The target is a DUF3850 domain-containing protein, possibly just one domain of it. The antibody Fv examined here sits on a site made up of a loop, nearby strands and the edge of a helix.

Target sequence: MTKSTITREPITHDLKIYPDFFSAVCTGVKRAELRKNDRDYLVGDTLHLMETPRGSCHRTGEYINVTITHIADVGEWMPGYVLLSVEIQELRKAAMDSEPPHVHAQQLRESAK

Starting Fv: VH: QVQLQQSGAELARPGASVKLSCKASGYNFSTYALNWVKQRTGQGLEWIGEIIIELDKIYYNEKFKGKATLTADKSSSTAYMQLSSLTSEDSAVYFCTRLTEDITSDFSGFGYWGQGTLVTVSA VL: QAVVTQESALTTSPGETVTLTCRSSTGAITKGNDANWVQEKPDHLFTGLIGGTNERIPGVPARFSGSLIGDKAALTITGAQTEDEAIYFCALFDNGQWVFGGGTKLTVL

Residues labelled HC or LC belong to the antibody's heavy or light chain, numbered sequentially along each, and unlabelled residues belong to the target. Initially, both chains meet the Pro53–His58 loop, while CDR-H3 also reaches toward Lys16, Tyr18 and Arg39. All structures and binding outcomes are computed, not measured. Each design is compared with the parent sequence, meaning the best so far.

## Design 1: HC Y59D + LC F93M

HC Tyr59 rests against His58, and LC Phe93 against Cys57 and His58. Replacing both brings a large predicted loss. HC Asp59 hydrogen-bonds to His58, but the pose shifts, and LC Met93 keeps only Cys57. HC Trp47's packing and HC Glu50's hydrogen bond to His58 also go, suggesting that the histidine prefers its aromatic surroundings.

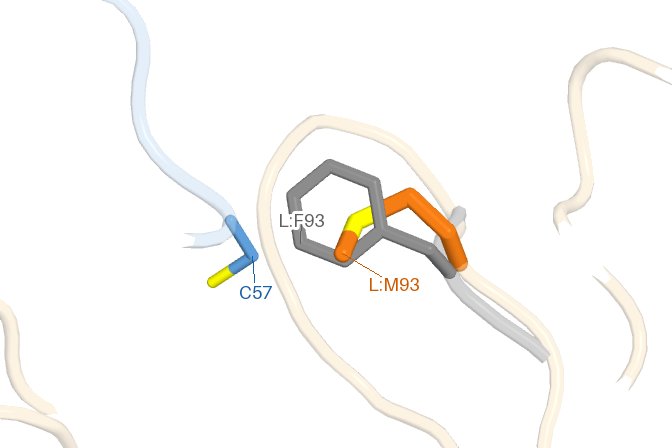
LC F93M beside Cys57, with the old binder overlaid on the new pose (old side chain gray, new orange, target residues blue). Each close-up shows one of several predicted models, with close polar atoms joined by dashes; some don't hold up in repeat predictions, and the text doesn't count them.

## Design 2: HC I52L + HC Y59R + HC S108F

HC Ile52 contacts Pro53, HC Tyr59 contacts His58, and HC Ser108 grazes Lys16 and Cys57. This design comes out far behind in the prediction. HC Leu52 and HC Arg59 keep those partners, and HC Phe108 spreads across Lys16 and Gly55–Cys57, but HC Glu101 loses its hydrogen bond to Gly55. Crowding or the missing tyrosine could be responsible.

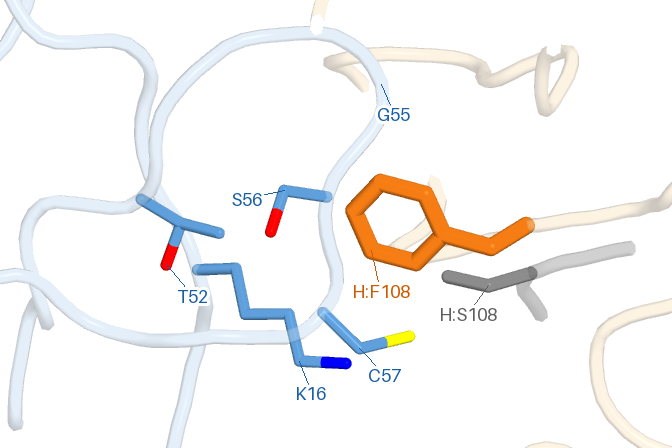
HC S108F with Lys16, Gly55, Ser56 and Cys57.

## Design 3: HC E54V + HC E101S + LC W98H

HC Glu54 touches Pro19 near the like-charged Asp20, HC Glu101 hydrogen-bonds to Tyr18 and Gly55, and LC Trp98 lies against Cys57. The prediction is essentially unchanged, so the parent sequence stays. HC Val54 makes no lasting contact, HC Ser101 keeps the Gly55 bond but only packs against Tyr18, and LC His98 still meets Cys57. New salt bridges from LC Asp34 to Lys16 and LC Glu55 to Lys36 may offset the losses.

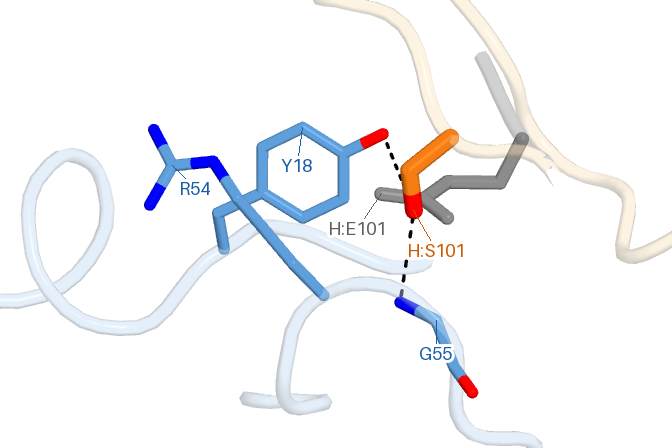
HC E101S with Tyr18, Arg54 and Gly55, the old binder overlaid on the new pose.

## Design 4: LC D34M

LC Asp34, in CDR-L1, lies against Cys57. Methionine here is predicted to stabilize the complex, and the design becomes the parent sequence. The Cys57 contact remains, and HC Glu101 gains a salt bridge to Lys16. A nonpolar side chain probably suits cysteine better than a carboxylate, which is costly to shield from water.

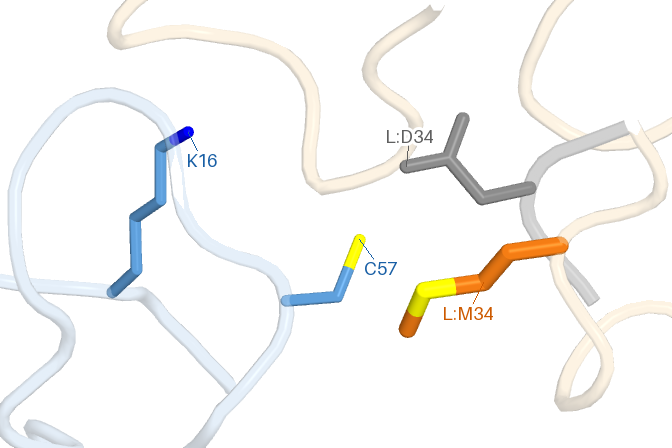
LC D34M beside Lys16 and Cys57.

## Design 5: HC Y32K + HC T100Q

HC Tyr32 packs against Arg54, while HC Thr100 just brushes Gly55. The pair is inferior by the score. HC Lys32 still reaches Arg54, HC Gln100 has no consistent partner, and a salt bridge from HC Asp106 to Arg59 disappears. Aromatic rings pair well with arginine, whereas lysine brings a like charge, a plausible contributor to the result.

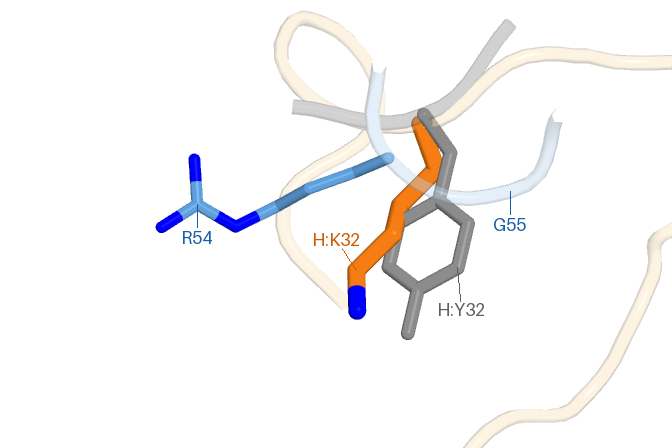
HC Y32K with Arg54 and Gly55.

## Design 6: HC T31V + HC Y32D + HC A33T

In CDR-H1, HC Thr31 and HC Tyr32 lean on Arg54, and HC Ala33 hydrogen-bonds to it backbone to backbone. The mutations are predicted to destabilize the complex substantially. HC Val31 holds its contact, but HC Asp32 hardly reaches Arg54 despite its opposite charge. HC Thr33 presses on Gly55 and Ser56, while HC Glu50 and HC Leu99 lose their packing on Ser56. Both the lost ring and the added bulk are suspects.

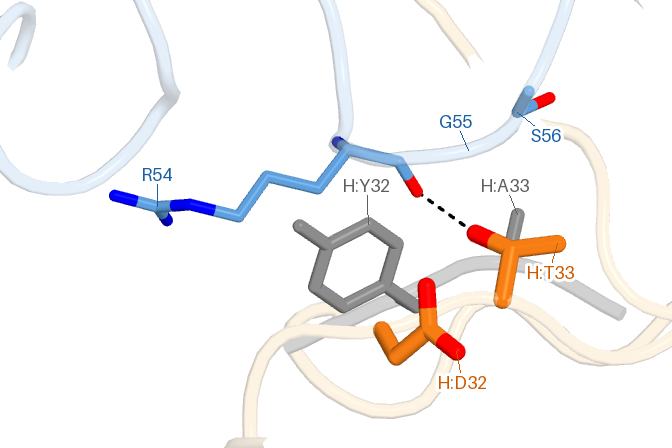
HC A33T and HC Y32D with Arg54, Gly55 and Ser56.

## Design 7: HC A33R

Here HC Ala33, the backbone partner of Arg54, changes alone. The predicted loss is large, and no reliable pose emerges. With no contacts to read, we can only infer that a long, charged side chain fits poorly so close to the target loop.

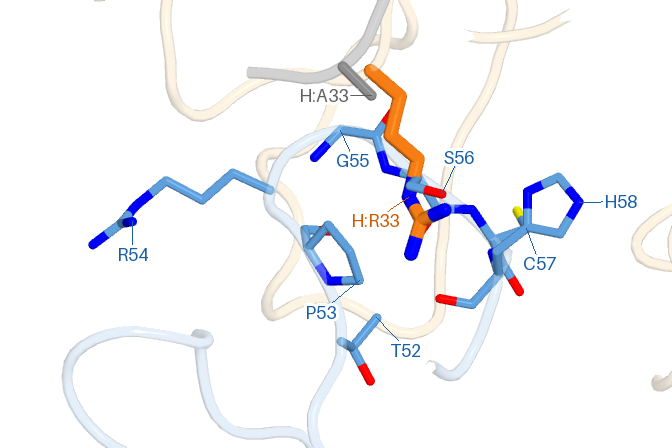
HC A33R overlaid on the parent's pose, beside target residues Thr52 through His58.

## Design 8: HC I103T

HC Ile103, in CDR-H3, sits against Tyr18. Threonine comes out behind in the prediction. It still touches Tyr18, but a more polar side chain may be a poorer match for the ring. Farther away, HC Glu54 loses a salt bridge to Arg54 and HC Leu55 leaves Pro19.

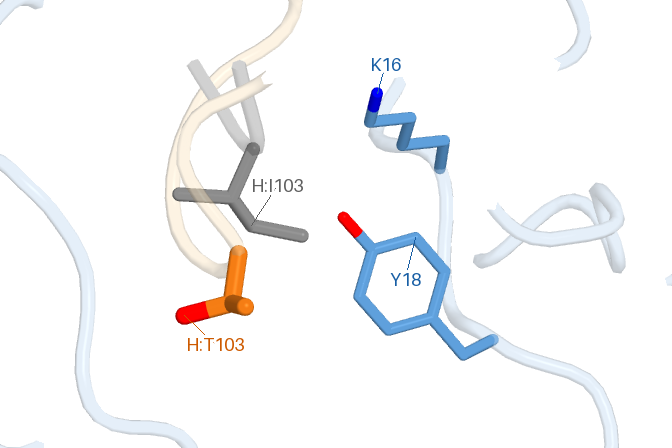
HC I103T with Lys16 and Tyr18.

## Design 9: HC T31I + HC I103P

HC Thr31 contacts Arg54, and HC Ile103 contacts Tyr18. Together the mutations give a predicted gain and are carried forward. Both contacts persist, HC Thr104 picks up Leu34, and HC Glu54 gives up its Arg54 salt bridge but also moves away from Asp20. Proline may stiffen CDR-H3 while offering Tyr18 a nonpolar surface, and isoleucine may better cover arginine's aliphatic stem. Their contributions cannot be separated.

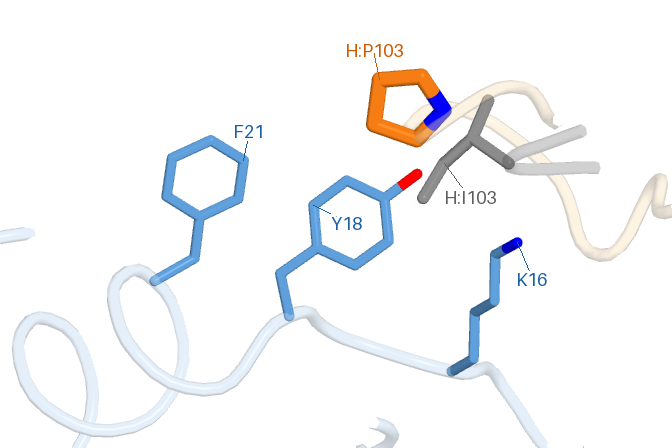
HC I103P with Lys16, Tyr18 and Phe21.

## Design 10: HC S108I

HC Ser108 makes only glancing contact with Lys16 and Cys57. Isoleucine is about level by the score and is not kept. It packs against Ser56 and Cys57, but HC Leu99 loses Ser56 and HC Ala33 loses Gly55, so the new packing may simply replace the old.

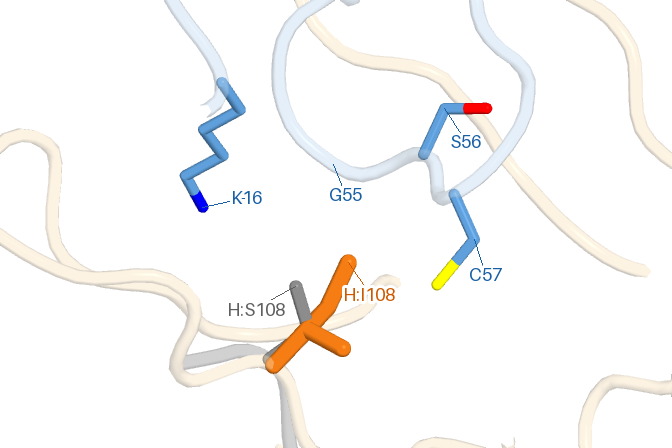
HC S108I with Lys16, Gly55, Ser56 and Cys57.

## Design 11: HC Y32R

This time the ring of HC Tyr32, which lies on Arg54, is the only thing replaced. The result is a predicted loss. Packing gives way to two positive charges close together, and CDR-H3 contacts with Lys36 disappear. Alongside the lysine and aspartate designs, this suggests that the tyrosine serves Arg54 better than either charge.

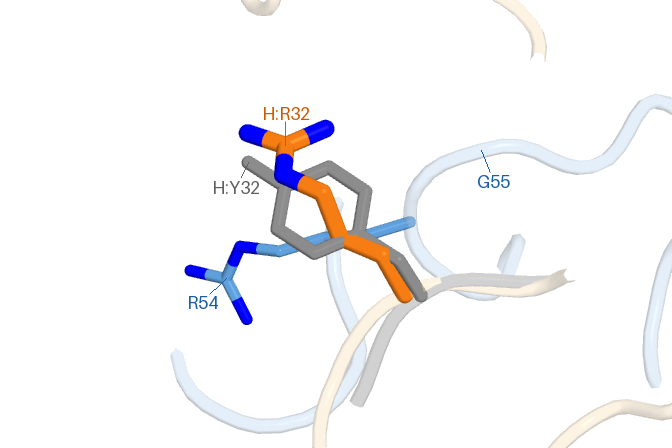
HC Y32R beside Arg54 and Gly55.

## Design 12: HC L99G

HC Leu99 covers Gly55 and Ser56. Removing its side chain is predicted to destabilize the complex. HC Gly99 scarcely meets Gly55, and HC Thr104 loses Leu34 and its backbone bond to Lys36. Glycine probably leaves a gap and loosens CDR-H3.

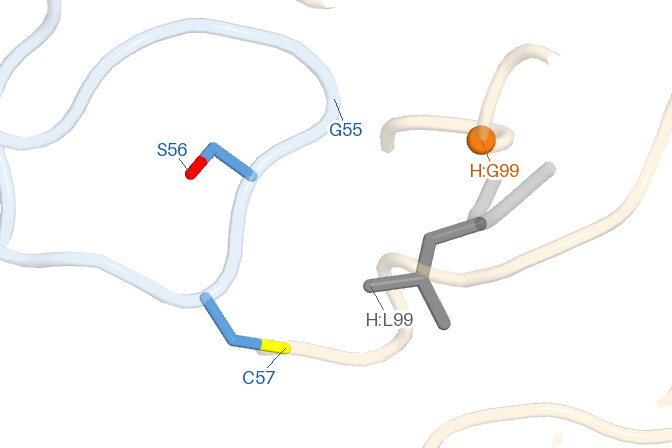
HC L99G with Gly55, Ser56 and Cys57.

## Design 13: HC A33Y

In the current parent sequence, HC Ala33 bonds to the Arg54 backbone and nestles against Gly55 and Ser56. Tyrosine is far inferior by the score. It keeps these contacts and adds Pro53, but HC Ile52 loses Pro53 and HC Glu50 no longer packs on Ser56. The ring seems to displace its neighbors, consistent with a position that has little spare room.

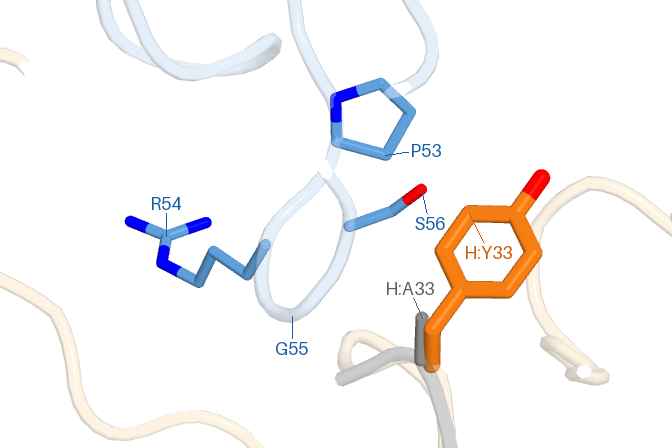
HC A33Y with Pro53, Arg54, Gly55 and Ser56.

## Design 14: HC I31D + HC D102S + HC T104S

HC Ile31 rests on Arg54, and HC Asp102 skims Lys16, Tyr18 and Tyr81. HC Thr104 packs against Leu34, Arg35 and Tyr81 and bonds to the Lys36 backbone. The design falls behind in the prediction. HC Asp31 hardly touches Arg54, and HC Ser102 stays peripheral. HC Ser104 keeps Arg35 and hydrogen-bonds to Tyr81, but loses Leu34 and Lys36. Reduced nonpolar packing is a likely cost.

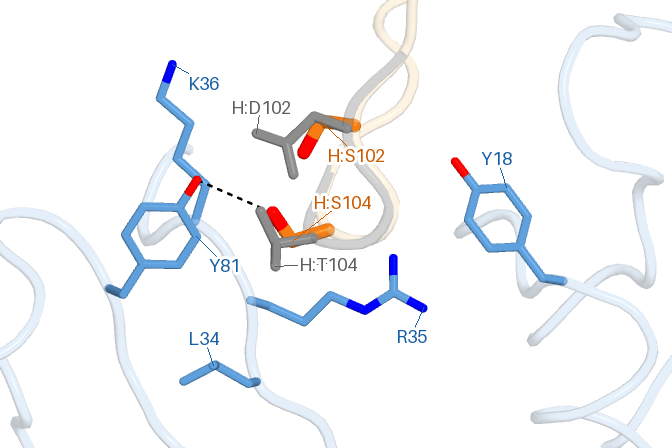
HC T104S and HC D102S with Tyr18, Leu34, Arg35, Lys36 and Tyr81.

## Design 15: HC I52V + HC E101S + HC S108I

HC Ile52 touches Pro53, and HC Ser108 grazes Lys16 and Cys57. HC Glu101 forms a salt bridge with Lys16 and hydrogen bonds with Tyr18 and Gly55. The combination is superior by the score and becomes the parent sequence.

HC Val52 keeps Pro53, and HC Ile108 covers Gly55–Cys57. HC Ser101 gives up the salt bridge but retains the hydrogen bonds and adds a backbone bond to Tyr18, while the HC Asp102 backbone bonds to Lys16. Smaller residues may let CDR-H3 settle closer. HC S108I alone was neutral, so the benefit seems to need at least one of the other mutations.

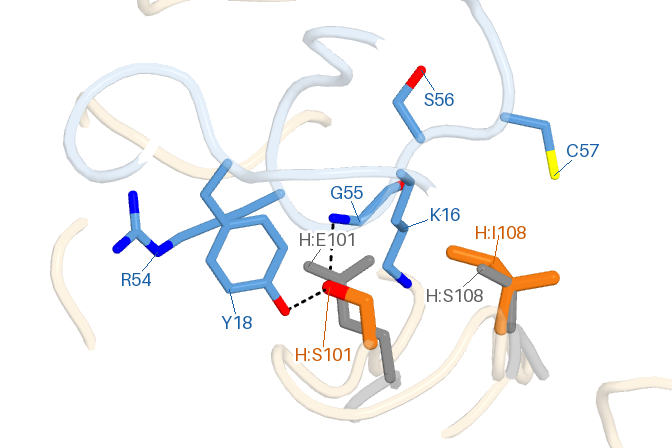
HC E101S and HC S108I with Lys16, Tyr18 and Arg54 through Cys57.

## Design 16: HC E50T + HC D106Q

HC Glu50 hydrogen-bonds to Ser56 and His58, while HC Asp106 bonds to the Lys16 backbone and pairs with Arg39. Replacing both acids yields a predicted loss. HC Thr50 appears too short to make those bonds. HC Gln106 keeps the Lys16 bond and packs against Leu15, but cannot form the salt bridge. Either change could account for the drop.

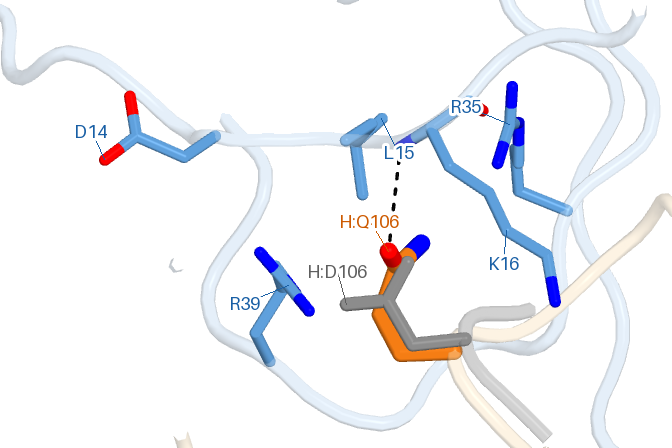
HC D106Q with Asp14, Leu15, Lys16, Arg35 and Arg39.

## Design 17: HC L99I

HC Leu99 now packs against Gly55 alone. Its isomer comes out behind in the prediction. Gly55 is still contacted, but HC Ile108 loses Gly55 and Ser56, and HC Ser101 loses its backbone bond to Tyr18. Branching closer to the backbone may disturb CDR-H3, so shape seems to matter as well as hydrophobicity.

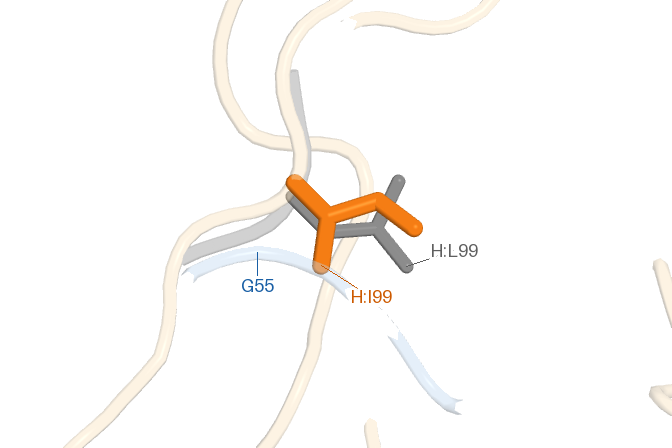
HC L99I beside Gly55.

## What the target wants

The best sequence is design 15, which carries HC T31I + HC I52V + HC E101S + HC I103P + HC S108I + LC D34M. It comes out far ahead of the start in the prediction, with a confidently modelled interface.

Final Fv: VH: QVQLQQSGAELARPGASVKLSCKASGYNFSIYALNWVKQRTGQGLEWIGEIVIELDKIYYNEKFKGKATLTADKSSSTAYMQLSSLTSEDSAVYFCTRLTSDPTSDFIGFGYWGQGTLVTVSA VL: QAVVTQESALTTSPGETVTLTCRSSTGAITKGNMANWVQEKPDHLFTGLIGGTNERIPGVPARFSGSLIGDKAALTITGAQTEDEAIYFCALFDNGQWVFGGGTKLTVL

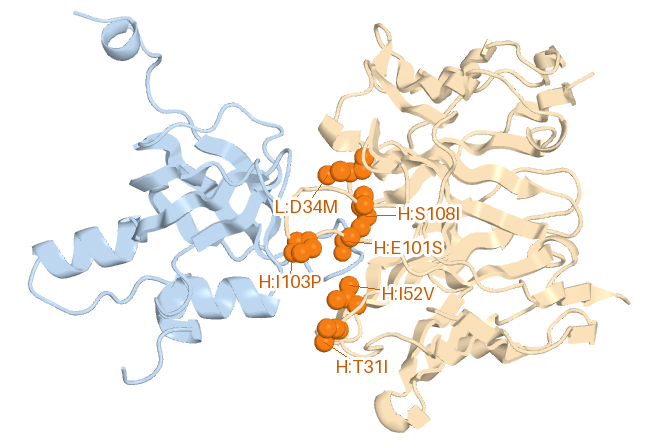
The final complex, with the target pale blue, the binder pale orange and the mutated side chains as orange spheres.

Along the target loop, the predictions favor close, mostly nonpolar packing. Arg54 sits against HC Ile31 and the ring of HC Tyr32, with a small HC Ala33 bonding to its backbone and HC Leu99 beside Gly55. Cys57 suits uncharged neighbors such as LC Met34 and HC Ile108. His58 is surrounded by HC Trp47, HC Tyr59 and LC Phe93, with HC Glu50 supplying hydrogen bonds.

On the other side of the site, they favor a CDR-H3 that makes backbone hydrogen bonds to Lys16, Tyr18 and Lys36. It places a small polar HC Ser101 and a nonpolar HC Pro103 at Tyr18, HC Thr104 at Leu34, and an acidic HC Asp106 at Arg39. Several of these preferences rest on combined mutations and are less certain individually.

The predictions argue against bulk at HC 33, charge at HC 32, glycine or isoleucine at HC 99, threonine at HC 103, and stripping the aromatics from around His58. An added contact is of little use here if it displaces its neighbors.